Designing a minibinder for an IrrE N-terminal-like domain

The target is an IrrE N-terminal-like domain-containing protein from Pseudomonadota.

Target sequence: MSQAKQLLERHWNGRLPVDPKAIAEKAGVRVIADGSLAVQGLSGMFDIEDGTPTIRYNPNEPRARQRFTIGHEIGHFVLDHGRAYRDPVANFSARSFNPVEAAANRFAACLLMPADAIEDAIKESSNPTVSGLAEAFGVSELAMKYRLINLGWLRG

Starting binder: SDNMTKDEAQEIIVEAIYKLFPGEDMAGYPFKVEAYLEAKKKTTGKSFKQIREELIKKLKKEKKEMQ

Here is the predicted structure of the unmutated complex.
């Protein structure tokens, strides 16, 4: 059982879209909108602040991206990756060069787009579409497309 | 086109990553690529077409260096 699935079992209220801020808070992590990140061109940050795990995110980014950033930072907390800032340019890398970031991305995808919830949504819909699933899960259509490819619901 | 939209550039870049790095978990890349495009446009003023071309060239070079 993945660590994302375990966190969902403990703290998710079962409603879509998954609320990563609420899950983080139930896991003992503060989640703070931090406008100074916007000035610096940063998407997010994770650190232990005065003994408390703390996620800060850029409130000027689109909401779906804010939600993904929060899930990504929860990944760093759960996987014990240490302090880091999310610079969208400096931190851009392929998985094989940055396995720490790849693991946090996989964690965020599993948290926000749980495989079992996707399966249930597809089987309960008379006409499932990428657009409808993306809306239900609060992610972009492109993110949902590639999640579906990864899970084997679509060909790549 | 010199007036390529952010969404068009995003889709092309994510597809390129998928093809260059088979087996990579792709679900997070749309968000990362979107953020990259916005940040590069803000700091450099380049078109999304230019940013896309430069990033794909960089990714191809990085793949070659892994081999």
């Amino acid at each position: 059982m993945s660590q994302a699935k375990q966190l969902l079992e403990r703290h998710w209220n079962g409603r879509l879209p998954v609320d990563p801020k609420a899950i983080a808070e139930k896991a003992g992590v503060r989640v703070i909108a931090d406008g100074s990140l916007a000035v610096q061109g940063l998407s997010g940050m994770f650190d232990i602040e005065d003994g408390t795990p703390t996620i800060r995110y850029n409130p000027n980014e689109p909401r779906a991206r804010q939600r993904f950033t929060i899930g990504h930072e929860i990944g760093h907390f759960v996987l014990d990756h240490g302090r880091a800032y999310r610079d969208p340019v400096a931190n851009f890398s392929a998985r094989s060069f940055n396995p720490v970031e790849a693991a946090a991305n996989r964690f965020a995808a599993c948290l926000l787009m749980p495989a079992d919830a996707i399966e249930d949504a597809i089987k309960e819909s008379s006409n499932p579409t990428v657009s409808g699933l993306a809306e239900a899960f609060g992610v972009s259509e492109l993110a949902m497309k590639y999640r579906l490819i990864n899970l084997g619901w679509l060909r790549g | 086109s010199d007036n390529m939209t952010k969404d068009e550039a995003q889709e092309i870049i994510v597809e390129a990553i998928y093809k260059l790095f088979p087996g990579e978990d792709m679900a997070g890349y749309p968000f990362k690529v979107e953020a990259y495009l916005e940040a590069k446009k803000k700091t450099t003023g380049k078109s999304f077409k230019q940013i896309r071309e430069e990033l794909i060239k960089k990714l191809k070079k990085e793949k070659k260096e892994m081999q």

Every structure here is modelled, and every reported effect on binding comes from a computed interface score rather than an experiment.

Step 1. E24Y/M26L changes two binder loop residues: Glu24 grazes the target's Ser96, Ala102 and Asn150, and Met26 rests on its Tyr146. The pair ranks lower than the starting binder, which remains the working design. Tyr24 reaches the target's Phe97 and Ala102 and hydrogen-bonds to its Asn98 backbone, while Leu26 stays on Tyr146. These contacts don't explain the drop.

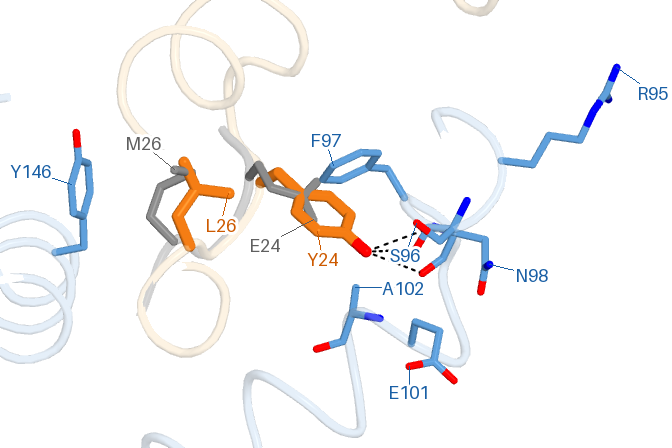
E24Y/M26L near the target's Phe97, Ala102 and Tyr146, with old side chains gray, new ones orange and target residues blue. In every panel, a dashed line is a polar contact in that particular model; the discussion ignores those that don't recur across predictions.

Step 2. E24Y/F31D pairs the same loop mutation with a change in binder helix 2, where Phe31 lies against the target's Ala64, Arg65, Phe68, Val139 and Ala143. The score is essentially unchanged, and neither mutation is kept. Tyr24 again finds the target's Phe97. Asp31 retains Arg65 and hydrogen-bonds to the target's Ser140, so a polar contact may compensate for the lost ring.

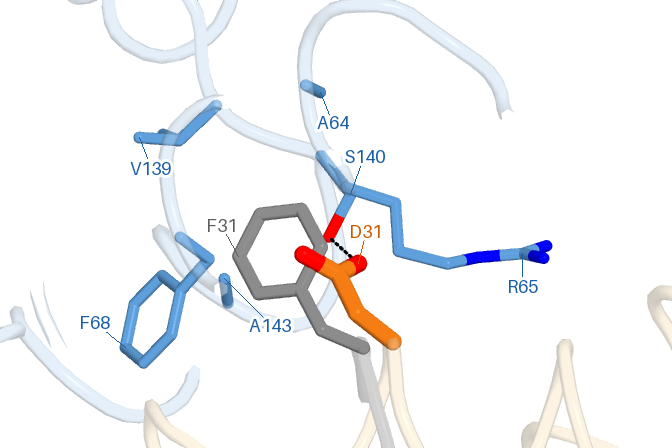
F31D beside the target's Arg65, Phe68 and Ser140.

Step 3. Y18K/F31Y alters Phe31 along with Tyr18 in binder helix 1, which touches the target's Tyr146, Ile149 and Gly156. It ranks about level with the working design and is set aside. Lys18 trades its packing for a hydrogen bond to the Gly156 backbone. Tyr31 keeps most of the old ring's contacts and bonds to the target's Ser140 backbone, possibly balancing that loss.

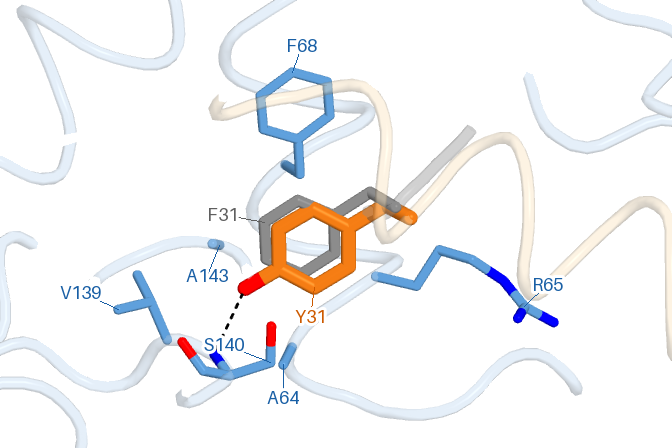
F31Y among the target's Ala64, Arg65, Phe68 and Ser140.

Step 4. P30G/E38T replaces two helix 2 residues: Pro30 sits on the target's Leu142 and Ala143, and Glu38 forms a salt bridge with its Arg65. The variant is far inferior by the score. Gly30 only brushes Leu142, and Thr38 has no stable partner. Lost packing, a more flexible backbone and the missing charge pair could each contribute.

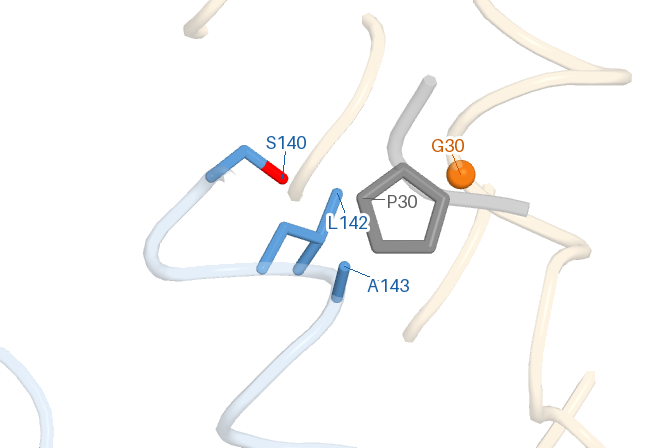
P30G next to the target's Leu142 and Ala143.

Step 5. Y18Q/F31T swaps out the binder's rings on the target's Tyr146 and around its Phe68. This underperforms badly in silico. Gln18 scarcely reaches Tyr146, and Thr31 holds only the target's Arg65 and Phe68. Both sites lose packing without gaining hydrogen bonds, which may distinguish this pair from step 3.

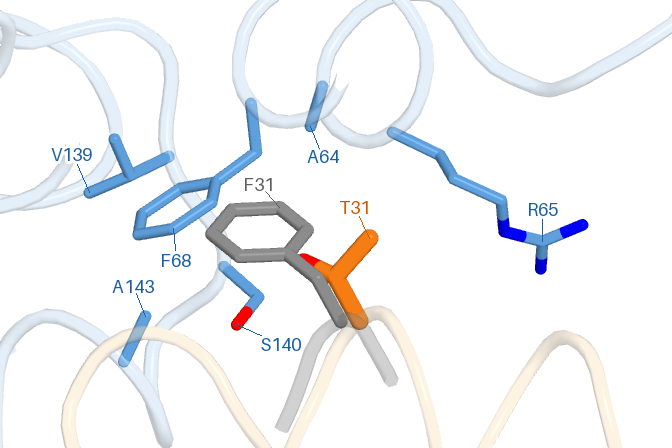
F31T facing the target's Arg65 and Phe68.

Step 6. Q10V/E62M changes Gln10 in helix 1, which contacts the target's Leu142, and Glu62 in helix 3, which skims its Ala94. No real effect on binding is predicted, and the working design stands. Val10 nearly loses Leu142 while Met62 picks up the target's Phe97, so the changes may cancel.

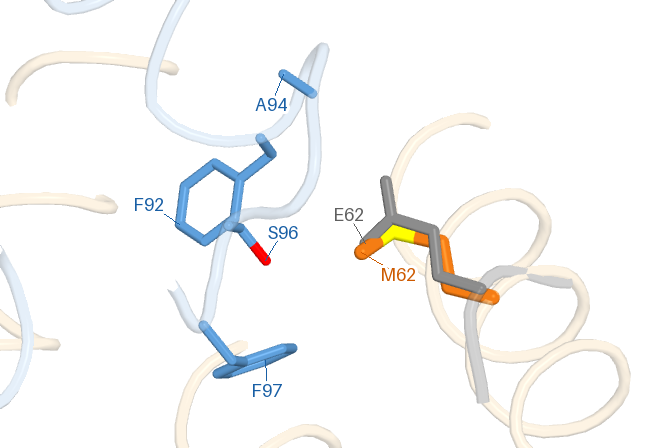
E62M near the target's Ala94 and Phe97.

Step 7. V14M/F31D revisits Phe31 together with Val14 in helix 1, which touches the target's Leu142 and Tyr146. The pair outperforms the starting binder in silico and becomes the working design. Met14 leans on Tyr146, Asp31 again contacts the target's Arg65 and Ser140, and the binder's Glu24 gains a salt bridge to the target's Arg106. Methionine's reach may suit the aromatic surface, though neither mutation is tested alone.

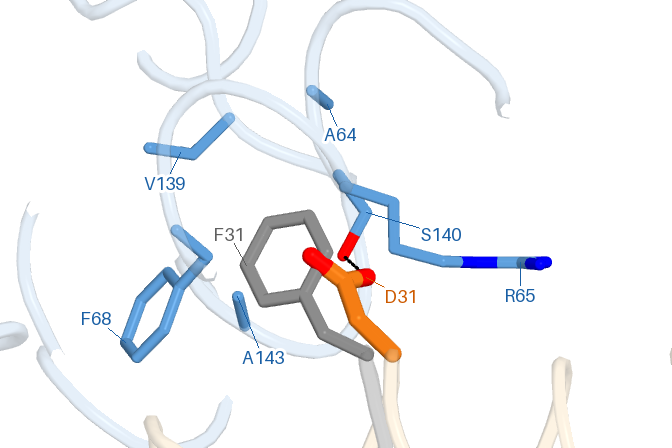
F31D with the target's Arg65, Ser140 and Ala143.

Step 8. V33K/E34Y changes neighbors in helix 2: Val33 rests on the target's Phe92, and Glu34 pairs with its Arg65. The variant ranks far lower, and the model cannot place it reliably. Putting a charge against an aromatic ring while removing a salt bridge is a plausible cause.

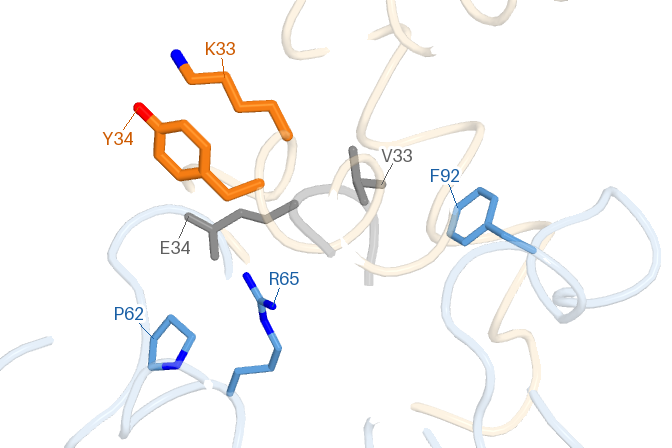
V33K/E34Y laid onto the earlier pose, near the target's Arg65 and Phe92.

Step 9. A27L/E34Q enlarges the binder's loop residue Ala27, which touches the target's Arg147, and neutralizes Glu34 opposite Arg65. This is expected to hurt binding severely. Again no trustworthy pose emerges. Leucine may crowd the loop, and the repeated loss of Glu34 hints that its charge matters.

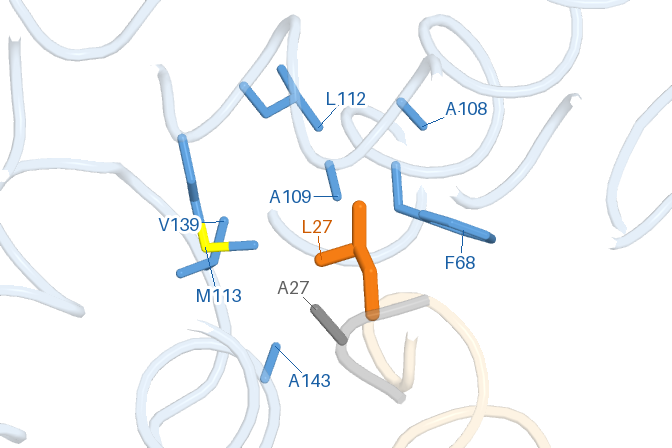
A27L amid the target's Phe68, Ala109, Met113 and Ala143.

Step 10. D31E/L59K lengthens Asp31, the partner of the target's Arg65 and Ser140, and replaces Leu59 in helix 3, which lies on its Ser93 and Ala94. By the score, the result is much inferior. The binder shifts, and neither new residue keeps a stable contact. A lysine may be poorly suited to lying against this target loop, though Glu31 could share the blame.

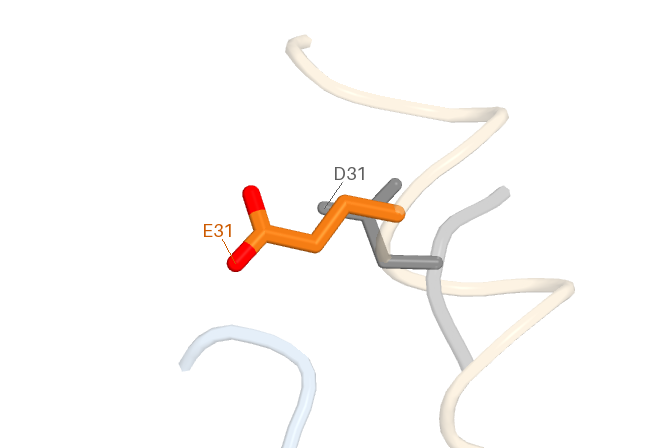
D31E, with the old binder laid onto the new pose and no target residue near enough to draw.

Step 11. M26L/A39E changes Met26, now touching the target's Phe97 and Tyr146, and Ala39 in helix 2, which grazes its Pro88 and Val89. The pair ranks higher, and both mutations join the working design. Leu26 keeps Tyr146, Glu39 lies against Val89, and the binder's Tyr29 and Tyr36 gain the target's Phe92 and Ala90, respectively. Helix 2 may sit better along this loop. M26L also appears in step 1, so its value on its own is unclear.

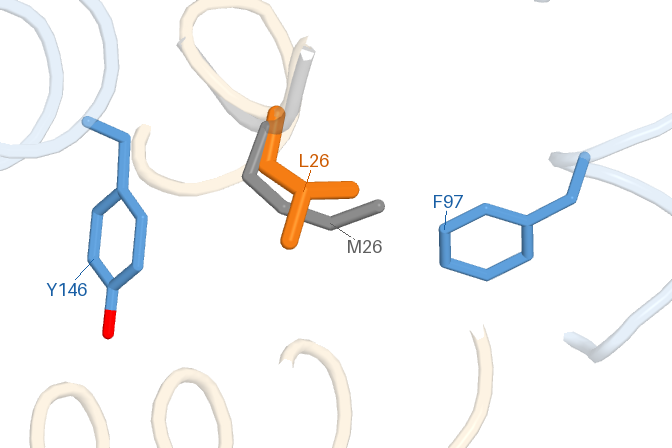
M26L beside the target's Phe97 and Tyr146.

Step 12. Y29L/D31F restores the ring at position 31, in place of Asp31's bond to the target's Ser140, and replaces Tyr29. That binder tyrosine touches the target's Phe92 and Phe97 and hydrogen-bonds to its Asn105 and Ser96 backbone. The variant underperforms in silico. Phe31 regains broad packing and Leu29 keeps both phenylalanines, but the hydrogen bonds vanish, suggesting that hydrophobic contact alone cannot replace them.

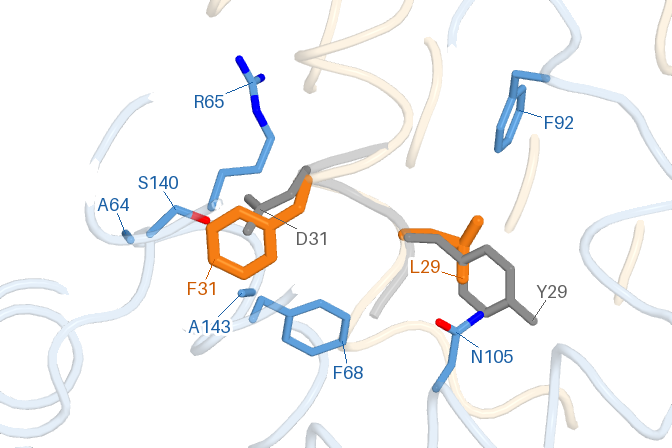
Y29L/D31F with the target's Arg65, Phe68, Phe92, Asn105 and Ser140.

Step 13. P30W/K58Y puts large rings in place of Pro30, on the target's Leu142, and Lys58 in helix 3, which touches its Ser93 and bonds to its Phe92 backbone. It ranks far below the working design. The binder's placement becomes uncertain, so crowding at position 30 and loss of the lysine's bond are only possible explanations.

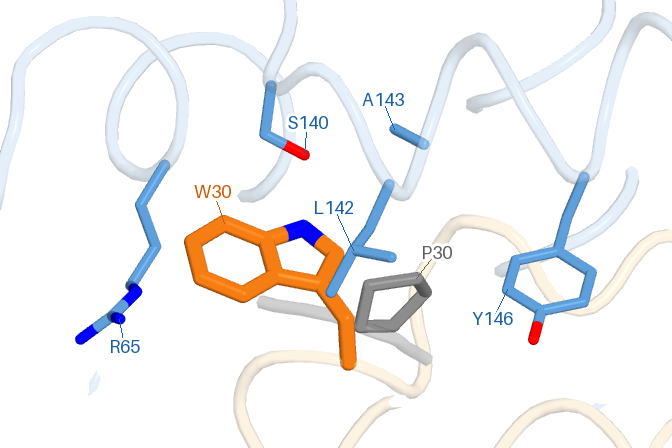
P30W near the target's Leu142, Ala143 and Tyr146.

Step 14. D31E/E62Q again lengthens Asp31, beside the target's Arg65 and Ser140, and neutralizes Glu62, which now bonds to the target's Ala94 backbone. The pair is inferior by the score. Gln62 preserves that bond, while Glu31 forms a salt bridge with Arg65 but loses Ser140. Together with step 10, this suggests that the shorter acid fits better.

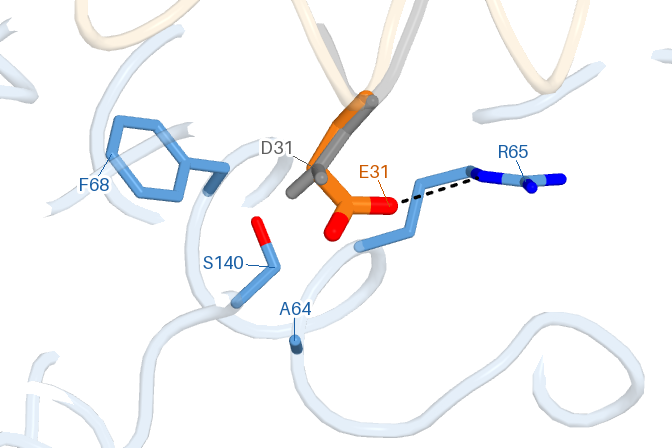
D31E by the target's Ala64, Arg65 and Ser140.

Step 15. Y29P/K32D replaces Tyr29, with its ring contacts and hydrogen bonds, and reverses the charge of Lys32. Both binder residues touch the target's Phe92. The mutations are expected to hurt greatly, and no dependable pose is found. Proline cannot supply tyrosine's hydroxyl, and aspartate lacks lysine's long nonpolar stem, so either could weaken the hold.

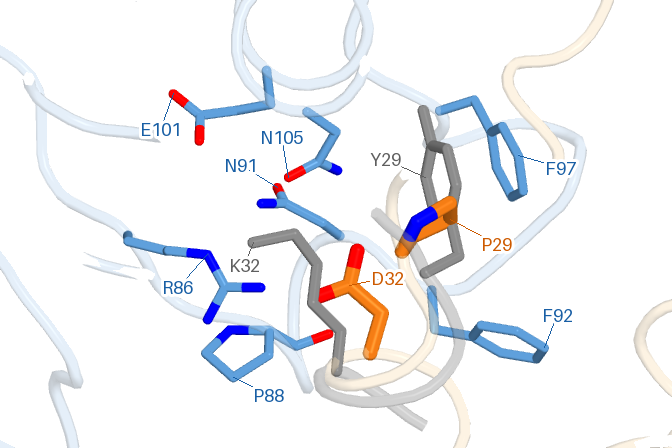
Y29P/K32D around the target's Phe92, Phe97 and Asn105.

Step 16. Y18F/P30M removes the hydroxyl from Tyr18, by the target's Tyr146, Ile149 and Gly156, and replaces Pro30 on its Leu142. In silico, the variant underperforms by a wide margin. Met30 extends to the target's Ala143 and Tyr146, but Phe18 loses stable contact and the binder's Tyr29 loses Phe92 and Ser96 on the target. Proline may help set the start of helix 2, which would also fit steps 4 and 13.

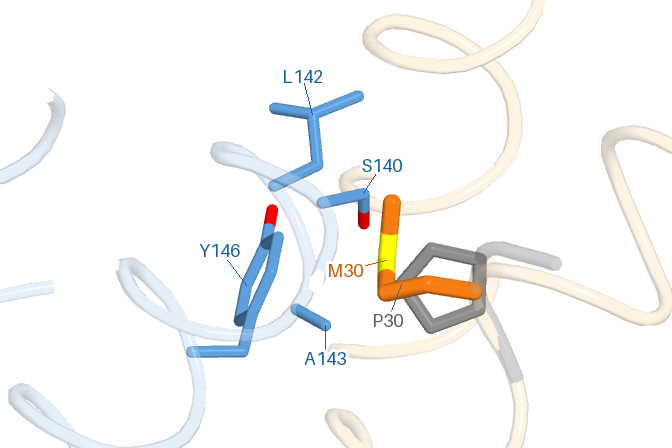
P30M against the target's Leu142, Ala143 and Tyr146.

Step 17. G28Y/K32S adds a side chain at the binder's loop residue Gly28, which skims the target's Phe68 and Asn105, and shortens Lys32 on its Phe92. The design ranks much lower. Tyr28 contacts the target's Phe68, His72 and Asn105 and bonds to its Arg86, while Ser32 keeps Phe92. Yet helix 2 loses the contacts gained in step 11, perhaps because the loop needs glycine's flexibility or the helix needs lysine.

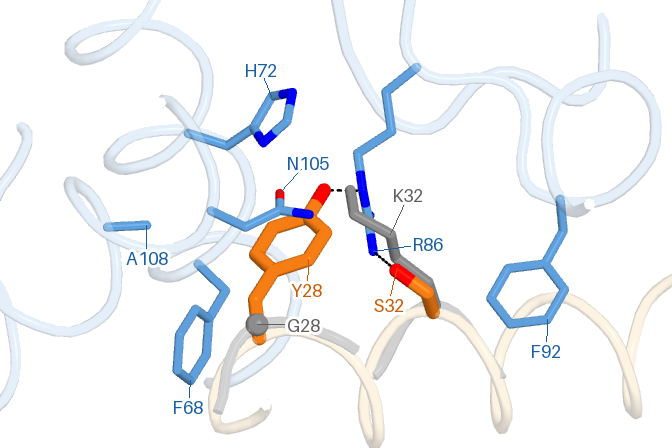
G28Y/K32S near the target's Phe68, His72, Arg86 and Phe92.

Step 18. K32Q/K63L changes Lys32, on the target's Phe92, and Lys63 in helix 3, which grazes its Ala94. This is expected to hurt binding. Leu63 remains peripheral and Gln32 adds the target's Pro88, but the binder's Tyr29 loses its hydrogen bonds and its contact with Phe92. Lys32 may help hold that arrangement in place.

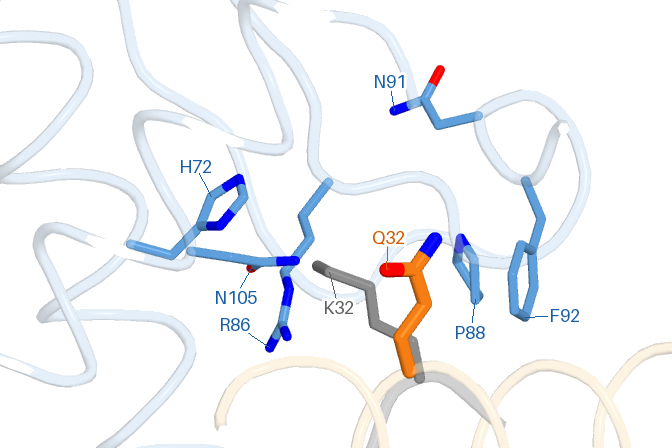
K32Q beside the target's Pro88 and Phe92.

The best design overall comes from step 11 and carries V14M/M26L/F31D/A39E. It ranks far higher than the start, and its interface is modelled with confidence.

Final binder: SDNMTKDEAQEIIMEAIYKLFPGEDLAGYPDKVEAYLEEKKKTTGKSFKQIREELIKKLKKEKKEMQ

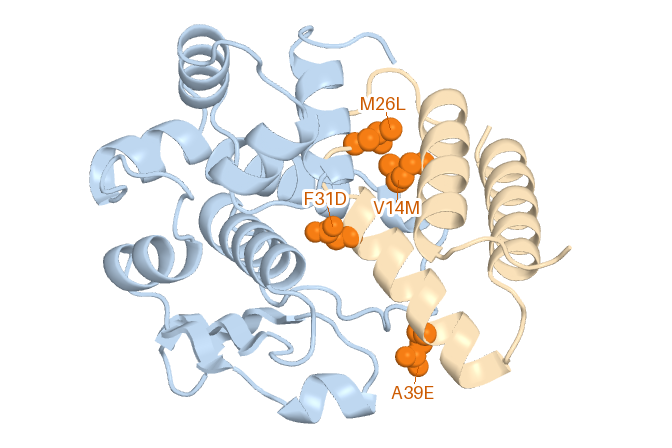
The final complex, with the target pale blue, the binder pale orange and the side chains that differ from the start as orange spheres.

What does this target want? Since the mutations come in pairs, single-position preferences are inferences. Around the target's Arg65, the predictions favor acids: Glu34 and Glu38 on the binder for salt bridges, and a short Asp31 that also reaches the target's Ser140. Aromatic residues at 31 appear workable too.

The target's Phe92 and Phe97 call for nonpolar contact, supplied by the binder's Ile17, Tyr29, Val33, Tyr36 and Leu59, with Tyr29 adding hydrogen bonds. The binder's Lys32, Glu39 and Lys58 line the nearby target loop. Across the interface, the target's Tyr146 takes the binder's Met14, Tyr18 and Leu26, and its Leu142 takes Pro30.

The predictions favor keeping the binder's Ala27, Gly28 and Pro30 compact. They argue against removing the acids facing Arg65, replacing Tyr29 or Lys32, and putting lysine at 33 or 59. Above all, they disfavor extra local contacts that come at the cost of those already holding helix 2.